The target is a PAAR motif protein from Pseudomonadota, possibly a single domain of it: MHRPVIVLNDPTSHGGKVMTASSSMEIDGMPVALLHDLVSCPKHGPNKIIECDVGYQEGGRGVVVHYCKTECGAVVRATQTAVDF
The binder is a nanobody, which starts as: QVQLVESGGGLVQAGGSLRLSCAASRRLISNANMAWFRQAPGKEREFVAKINLIYGLTTYGDSVKGRFTISRDKGKNTVYLQMDSLKPEDTAVYYCAASESGIHEKYPSSFDYWGQGTQVTVSS

Modelled complex:
């Protein structure tokens, strides 16, 4: 069981959302976020996602998964269901 | 070593559909990718579609986006390419490819294993 990936517009624990999803990858038509993609934050303003799955990456930036941390101390929360392979 | 076997190629009229299959000889590791490339005579091998086997993440070449769908069997070493709204320009040998690197790339050199290819011919 793997943590689900983060896509554009997924929420953060500070009430923000994922603002950029710069990968060339999709799941269910939704673009997938990578390390250093931006989130919004009502309290702290835009800031970067700073954690990822280092085991799968594009251009040196790992895929962002559920509970990855942001610079402002939030976590991103996936709306996608985990997929078993 | 992994062996890839494509099937499902053939002759079809423009506007029609085909479904290609690619079976791997063993289970690939969790961070693996499987992809389809195609090559028309006198042209370089062109990226068509890719799927990541752990997350199900997909990527499509611009010329096929919206018409082709890559998918996989859960728990199996098989991927499919559903090709709809086929055009004569889709005529090519279609190759299945796989990599186990955990790196998302779309260049042929990033793939370690290749199938023999299956011919798809779209008549006008």
């Amino acid at each position: 069981m793997h943590r689900p990936v983060i896509v554009l517009n997924d929420p953060t624990s500070h009430g923000g959302k994922v603002m950029t999803a710069s990968s060339s990858m999709e799941i269910d038509g939704m673009p997938v976020a990578l390390l250093h993609d931006l989130v919004s934050c009502p309290k702290h303003g835009p800031n970067k996602i700073i954690e990822c799955d280092v085991g799968y990456q594009e251009g040196g930036r790992g895929v962002v998964v559920h509970y990855c941390k942001t610079e402002c101390g939030a976590v991103v929360r996936a709306t996608q269901t985990a997929v078993d392979f | 070593q992994v062996q890839l076997v494509e099937s499902g190629g053939g002759l079809v009229q423009a506007g029609g559909s085909l479904r290609l299959s690619c079976a791997a000889s063993r289970r690939l590791i969790s961070n693996a990718n499987m992809a389809w490339f195609r090559q028309a005579p006198g042209k370089e091998r062109e990226f068509v579609a890719k799927i990541n086997l752990i997350y199900g993440l997909t990527t499509y070449g611009d010329s096929v986006k919206g018409r082709f769908t890559i998918s996989r069997d859960k728990g199996k070493n098989t991927v499919y390419l559903q090709m709809d709204s086929l055009k004569p320009e889709d005529t090519a040998v279609y190759y299945c490819a796989a990599s186990e690197s955990g790196i998302h790339e779309k260049y042929p050199s990033s793939f370690d294993y290749w199938g023999q290819g299956t011919q798809v011919t779209v008549s006008s």

Residues are numbered sequentially along each chain, so the nanobody numbers do not follow an antibody scheme. PAAR proteins are best known for capping the spike of the type VI secretion system. Everything below, structures and outcomes alike, is computed; no assay stands behind it.

The site is made of loops. Its greasy part includes Val5, Met25, Ile27, Val32, Val63, Val65, Val83 and Phe85, with Tyr56 exposed alongside. Acidic Glu26, Asp53 and Glu58 lie among them, and several backbone groups are open to hydrogen bonding. In the starting model, CDR2 does much of the work: the binder's Tyr55 and Leu57 cover the valines, Leu53 meets Phe85, and Thr58 pairs backbone to backbone with Glu26. Asn31 and Asn33 of CDR1 reach Gly55 and Tyr56, while Gly102 and His104 of CDR3 pair with Gln57.

## Variant 1: L53R/Y55G

Following L53R/Y55G in CDR2, the complex with the target is predicted to be less stable, so the starting design remains the current lead. Leu53 sits against Phe85 and Tyr55 covers His2, Val5 and Val65 while hydrogen bonding to Asp53. Arg53 instead bonds to the backbone of Gly55, and Gly55 of the binder only grazes Val83. The whole pose shifts. Probably the lost nonpolar and aromatic surface matters most, though the two substitutions are not separated.

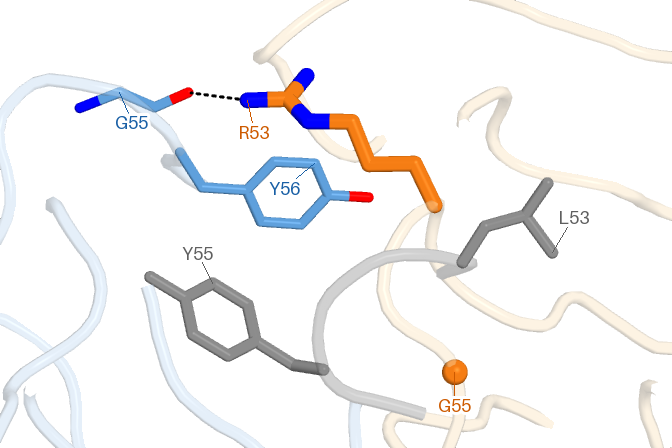
Close-up of Y55G and L53R with the old binder laid onto the new pose, old side chains gray, new ones orange, and the target's Gly55 and Tyr56 blue. Dashes in these pictures mark polar contacts in a single prediction; the description keeps to bonds found in a majority of the models.

## Variant 2: I54L/T58Y

Relative to the current lead, I54L/T58Y is predicted to improve binding, and it becomes the new lead. Both residues are in CDR2. Leu54 gives up Ile54's contact with His2 for light touches on Val83 and Phe85. Tyr58 keeps the backbone pairing with Glu26, then adds packing on Glu26 and Ile27 and a hydrogen bond to the backbone of Gly29. A tyrosine can offer both a ring and a hydroxyl here, which plausibly helps, but the pair was tested together.

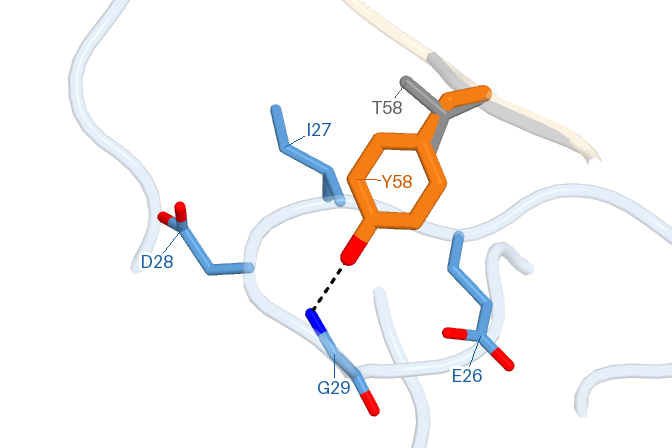
Close-up of T58Y, with target residues Glu26, Ile27, Asp28 and Gly29.

## Variant 3: G102P

In this binder, G102P is predicted to reduce binding, and the current lead stands. Gly102, in CDR3, pairs backbone to backbone with the target's Gln57, and Pro102 still does so in the model. The only listed loss is remote: framework Lys74 no longer rests on Phe85. The contacts therefore explain little; one possibility is that this spot tolerates a side chain poorly.

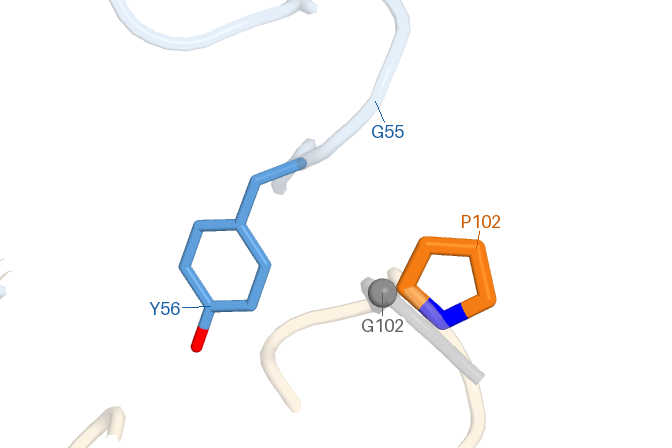
Close-up of G102P, with target residues Gly55 and Tyr56.

## Variant 4: Y55L/Y58N

The predicted outcome of Y55L/Y58N for engagement of the target is a large loss, and the lead is kept. In the lead, Tyr55 packs on Val5, Val63 and Val65 and hydrogen bonds to Asp53, while Tyr58 covers Glu26 and Ile27 and reaches the Gly29 backbone. The model of the double variant is too uncertain to read new contacts from. Removing two aromatic rings at once is a likely cause, but their shares cannot be told apart.

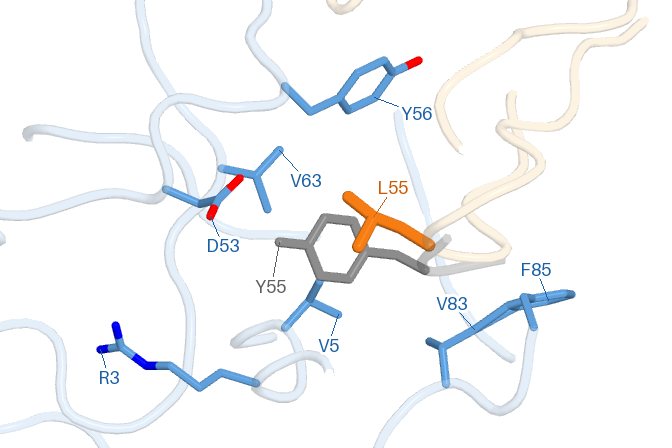
Close-up of Y55L, with target residues Arg3, Val5, Asp53, Tyr56, Val63, Val83 and Phe85.

## Variant 5: G56D/Y58L

Binding is evaluated for G56D/Y58L, which is predicted to hurt it; neither substitution is carried forward. Asp56, like Gly56 before it, makes only slight contact with Glu26 and Ile27. Leu58 retains the backbone pairing with Glu26 but loses Tyr58's packing and its bond to Gly29. Leu57 also leaves Val32, and Arg72 and Lys74 leave Phe85. Leucine is nonpolar but has no hydroxyl, which may be part of the cost; an added negative charge near Glu26 may be another.

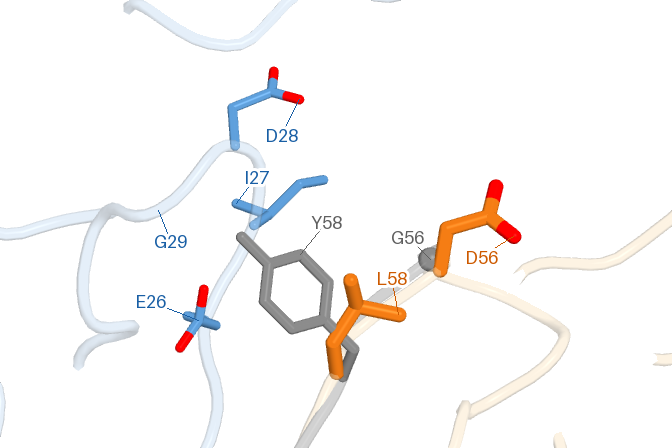
Close-up of Y58L and G56D, with target residues Glu26, Ile27, Asp28 and Gly29.

## Variant 6: Y58T/G102S

Following Y58T/G102S, the complex is predicted to be less stable, and the lead is unchanged. Thr58 restores the starting residue: its backbone still pairs with Glu26, but the side-chain contacts with Glu26, Ile27 and Gly29 disappear. Ser102 preserves the backbone pairing with Gln57. The visible loss is at position 58, where threonine is too small to replace the ring, although a contribution from Ser102 cannot be excluded.

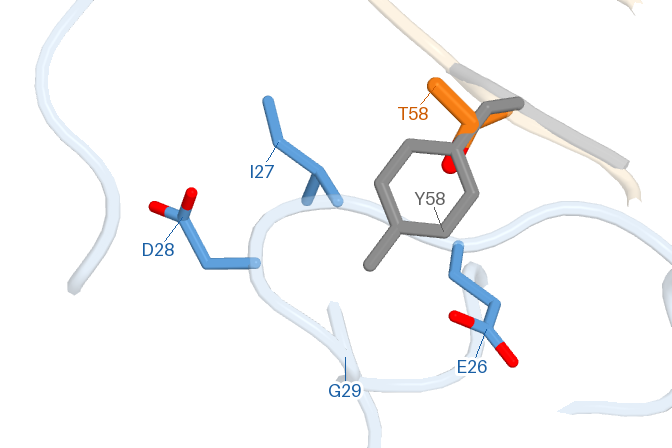
Close-up of Y58T, with target residues Glu26, Ile27, Asp28 and Gly29.

## Variant 7: G56H

Relative to the current lead, G56H is predicted to weaken binding greatly, so Gly56 stays. This CDR2 glycine merely brushes Glu26 and Ile27. His56 turns to Val83 and Phe85 and packs there, yet neighbouring Tyr58 loses its hydrogen bond to the backbone of Gly29. New contact does not mean a better interface: the larger side chain probably disturbs a neighbour that is already well placed.

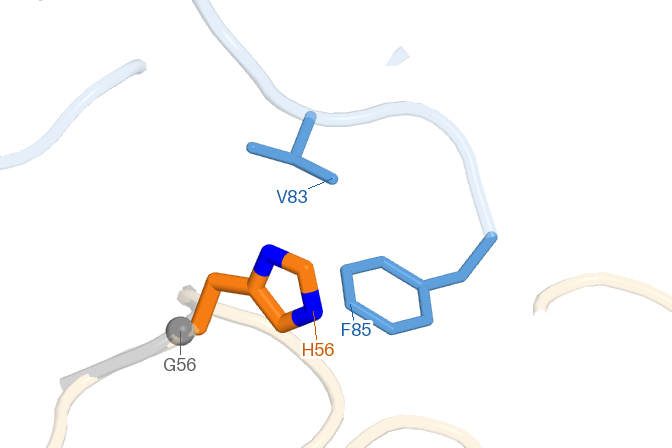
Close-up of G56H, with target residues Val83 and Phe85.

## Variant 8: Y55K/T59G

In this binder, Y55K/T59G is predicted to reduce binding severely, and the lead is retained. Tyr55 lies on Val5, Val63 and Val65 and bonds to Asp53; Thr59 hydrogen bonds to the backbone of Ser24. Neither replacement has a reliable modelled position. Lysine could suit Asp53 by charge, but it brings no aromatic surface for the valines, and glycine has no side chain to reach Ser24. Either change may be responsible.

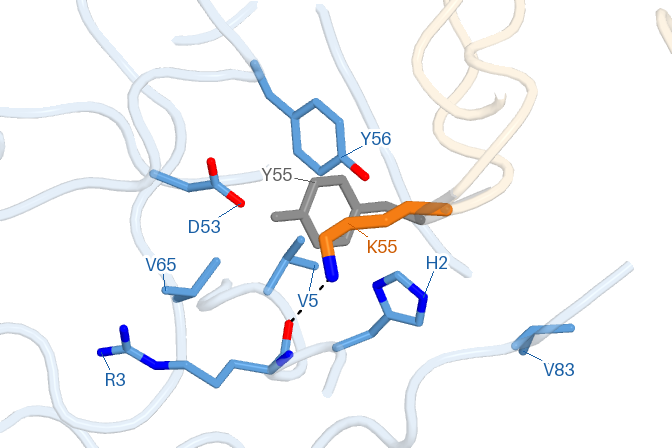
Close-up of Y55K, with target residues His2, Arg3, Val5, Asp53, Tyr56, Val65 and Val83.

## Variant 9: N33G/Y55F

The predicted outcome of N33G/Y55F for engagement of the target is essentially no change, and the lead stays as it is. Gly33 loses Asn33's hydrogen bond and packing on Tyr56. Phe55 loses the bond to Asp53 but still covers Val5 and Val65, and adds His2. Elsewhere, His104 exchanges its bond to Ser24 for one to Tyr56, and Leu57 moves from Tyr56 to Val63. The retained ring at 55 may explain much of the tolerance, with these shifts perhaps covering the rest.

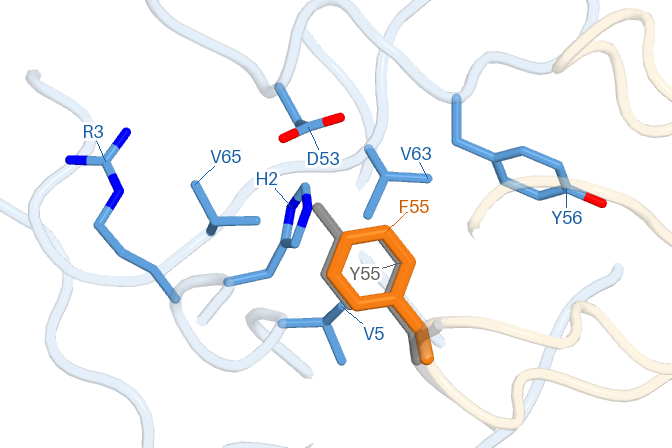
Close-up of Y55F, with target residues His2, Arg3, Val5, Asp53, Tyr56, Val63 and Val65.

## Variant 10: Y58M/H104Y

Binding is evaluated for Y58M/H104Y, which is predicted to hurt it badly; the lead holds. Tyr104 reproduces every listed contact of CDR3's His104: Ser24, Met25, Tyr56, Glu58 and the backbone pairing with Gln57. Met58 keeps only its backbone pairing with Glu26, and Leu57 loses Ile27 and Val32. The contacts point to the missing tyrosine at 58, but they do not clear Tyr104.

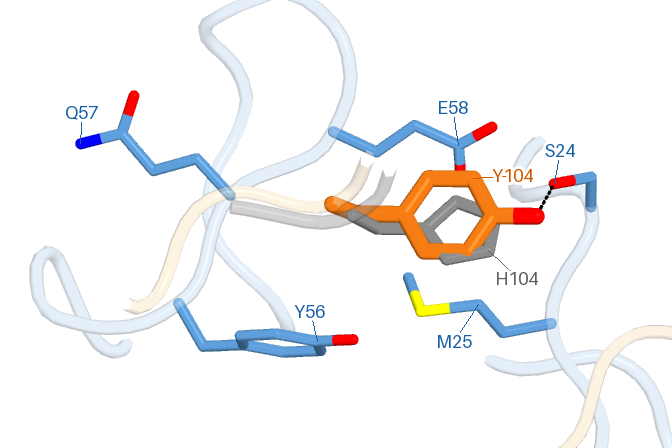
Close-up of H104Y, with target residues Ser24, Met25, Tyr56, Gln57 and Glu58.

## Variant 11: I29S

Following I29S, the complex is predicted to be more stable, and this variant becomes the new lead. Ile29, in CDR1, has no lasting contact with the target, and Ser29 only skims Phe85. Around it, Ser30 and Leu54 now pack on Phe85 and Tyr55 reaches Val83, while Arg72 and Lys74 withdraw from Phe85. A small polar residue probably suits this edge better than an isoleucine that buries nothing against the target.

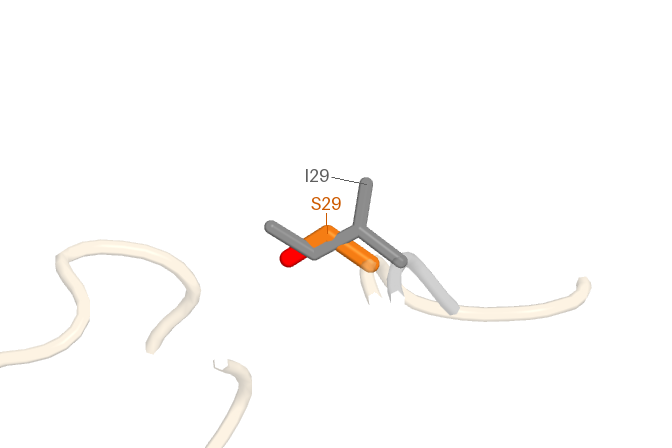
Close-up of I29S, where no target residue is close enough to be drawn.

## Variant 12: N52V/I103K

Relative to the current lead, N52V/I103K is predicted to improve binding, and it takes over as lead. In CDR2, Val52 packs on Tyr56 just as Asn52 did. In CDR3, Ile103 made faint contact with Tyr56 and Gln57, whereas Lys103 settles firmly on Gln57. His104 gains a hydrogen bond from its backbone to Tyr56; Tyr55 leaves Val63 and Leu57 leaves Tyr56. A long polar side chain plausibly suits Gln57, though the gain belongs to the pair.

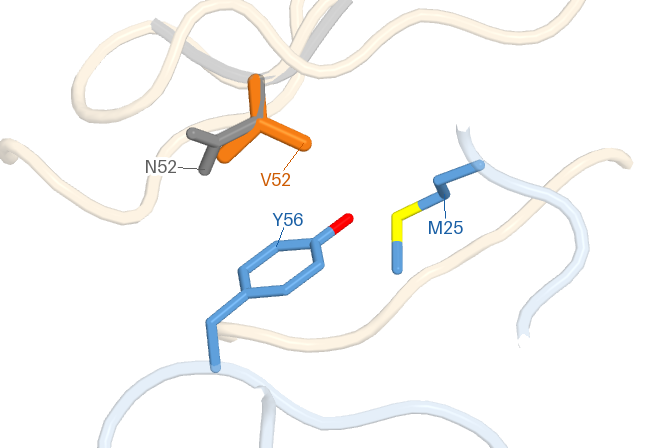
Close-up of N52V, with target residues Met25 and Tyr56.

## Variant 13: G102D

In this binder, G102D is predicted to reduce binding by a wide margin, so Gly102 is kept. Asp102 retains the backbone pairing with Gln57 and even packs on Tyr56. However, Asn31 loses its hydrogen bond to the Gly55 backbone, Leu54 leaves Phe85, and His104 loses its backbone bond to Tyr56. The charged side chain is probably poorly accommodated where glycine had none.

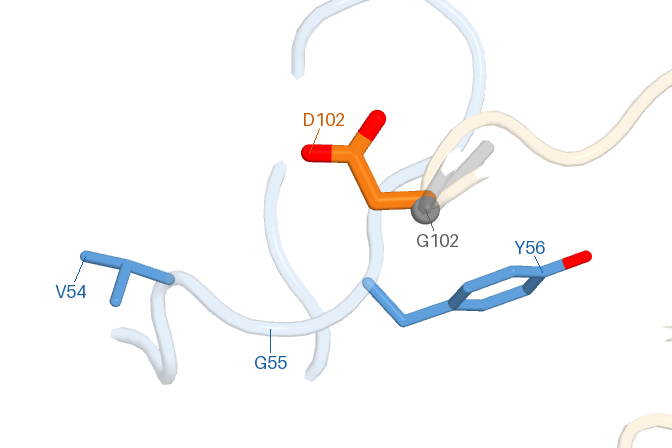
Close-up of G102D, with target residues Val54, Gly55 and Tyr56.

## Variant 14: S30D/V52N

The predicted outcome of S30D/V52N for engagement of the target is a loss, and the lead remains. Asp30 swaps Ser30's packing on Phe85 for a hydrogen bond to His2. Asn52, the starting residue, still packs on Tyr56, and Leu57 returns to Tyr56, but His104 loses its backbone bond there. A charge is probably a poor exchange for contact with a phenylalanine, though the reversion at 52 may also contribute.

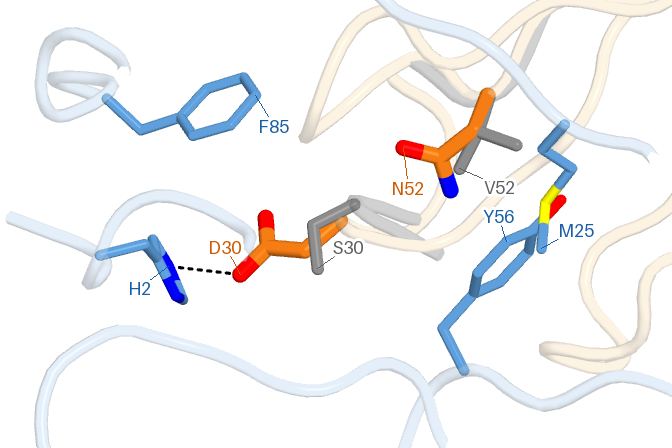
Close-up of V52N and S30D, with target residues His2, Met25, Tyr56 and Phe85.

## Variant 15: K50R/G102L

Binding is evaluated for K50R/G102L, which is predicted to hurt it strongly; the lead is not replaced. Lys50, in CDR2, hydrogen bonds to Tyr56, and Gly102 pairs with Gln57. The new model is too unsure to show what becomes of either. Arginine preserves the positive charge, so the bulk of Leu102 is the likelier problem, but the pair leaves this open.

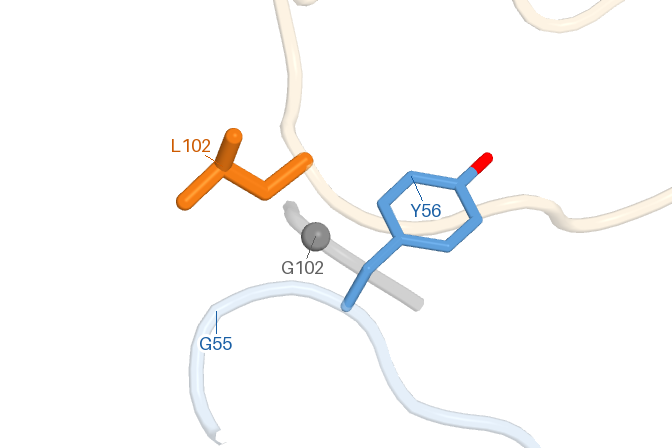
Close-up of G102L, with target residues Gly55 and Tyr56.

## Variant 16: S29N/N31D

Following S29N/N31D, the complex is predicted to be much less stable, and the lead stands. Asn29 skims Phe85 as Ser29 did. Asp31, however, loses Asn31's hydrogen bond to the Gly55 backbone and its packing there, leaving glancing contact with Gly55 and Tyr56. His104 loses its backbone bond to Tyr56, while Arg27 and Arg72 gain Phe85. Replacing a neutral amide with a negative charge is the probable fault.

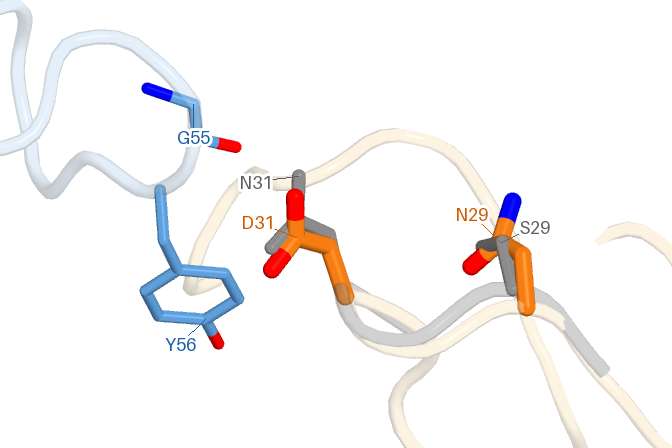
Close-up of N31D and S29N, with target residues Gly55 and Tyr56.

## Variant 17: S30D/N31Q

Relative to the current lead, S30D/N31Q is predicted to make binding far worse, and neither change is kept. Asp30 loses Phe85 and finds only marginal contact with His2. Gln31 still packs on Gly55 but no longer hydrogen bonds to its backbone, and Leu54 leaves Phe85. Glutamine has the same amide as asparagine on a longer chain, so size probably matters at 31.

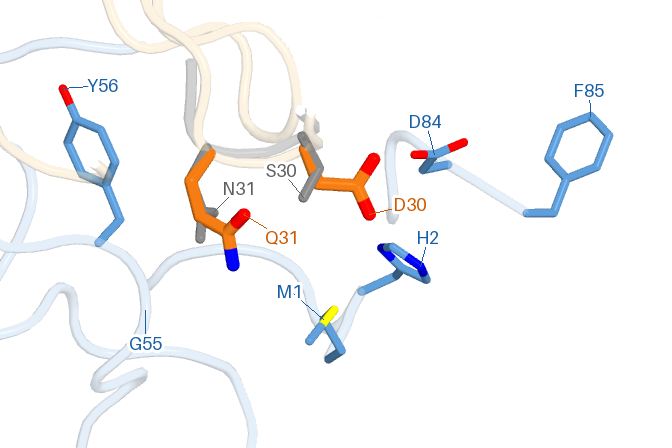
Close-up of N31Q and S30D, with target residues Met1, His2, Gly55, Tyr56, Asp84 and Phe85.

## Variant 18: S30V/K103F

In this binder, S30V/K103F is predicted to reduce binding, and the lead persists. Val30 still packs on Phe85 and Phe103 still packs on Gln57. The one listed loss is His104's backbone bond to Tyr56. Phenylalanine cannot offer lysine's polarity beside Gln57, which may count, but the contacts do not settle the matter.

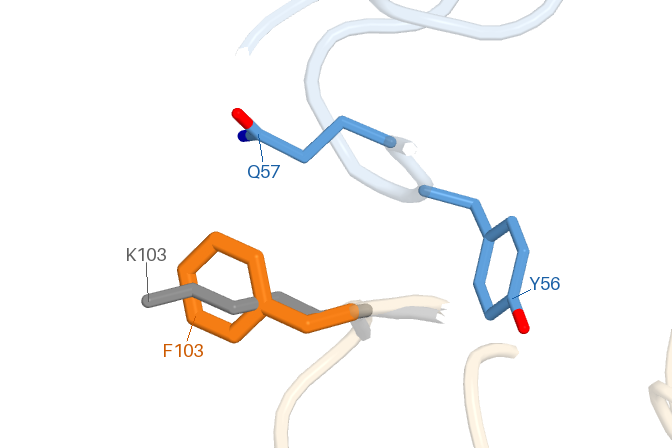
Close-up of K103F, with target residues Tyr56 and Gln57.

## Variant 19: L54R

The predicted outcome of L54R for engagement of the target is a large loss, and the lead is unchanged. Arg54 keeps contact with His2 and gains a salt bridge with Asp53, but gives up Phe85. Ser30 also leaves Phe85, and His104 loses its backbone bond to Tyr56; Arg72's new packing on Phe85 does not compensate. The salt bridge probably cannot repay the lost nonpolar contact.

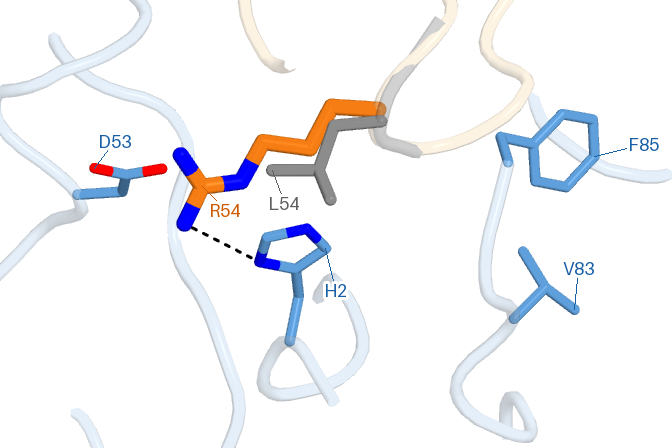
Close-up of L54R, with target residues His2, Asp53, Val83 and Phe85.

## The final design

The best design is the lead set by N52V/I103K, which also carries I54L, T58Y and I29S. It is predicted to bind far better than the start, with a confidently modelled interface: QVQLVESGGGLVQAGGSLRLSCAASRRLSSNANMAWFRQAPGKEREFVAKIVLLYGLYTYGDSVKGRFTISRDKGKNTVYLQMDSLKPEDTAVYYCAASESGKHEKYPSSFDYWGQGTQVTVSS

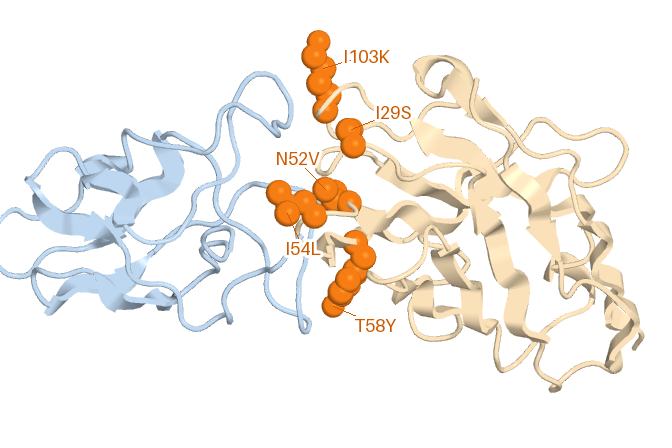
The whole final complex, target pale blue and binder pale orange, with the side chains that differ from the start as orange spheres.

## What this target wants from a binder

The predictions favor a CDR2 that covers the greasy loops. Position 55 wants an aromatic ring over Val5 and Val65: phenylalanine is tolerated, while glycine, leucine and lysine all appear in losing pairs. Position 58 favors tyrosine, beside Glu26, Ile27 and Gly29; asparagine, leucine, threonine and methionine all accompany losses, though never alone. Position 54 favors leucine near Phe85, and arginine is clearly disfavored there, even with a salt bridge to Asp53.

Glycine is favored at 56 and 102. Histidine at 56, and proline or aspartate at 102, lose on their own, even where new contacts form or the backbone pairing survives.

In CDR1, serine at 29 is a gain by itself. Small, uncharged serine at 30 and asparagine at 31, bonded to the Gly55 backbone, also look worth keeping, though their replacements were tested only in pairs. Valine at 52 and lysine at 103 are favored together, their separate shares unknown.

What to avoid, then, is charge set against Phe85, bulk where glycine fits, and trading a well-placed ring or nonpolar side chain for a single new polar contact.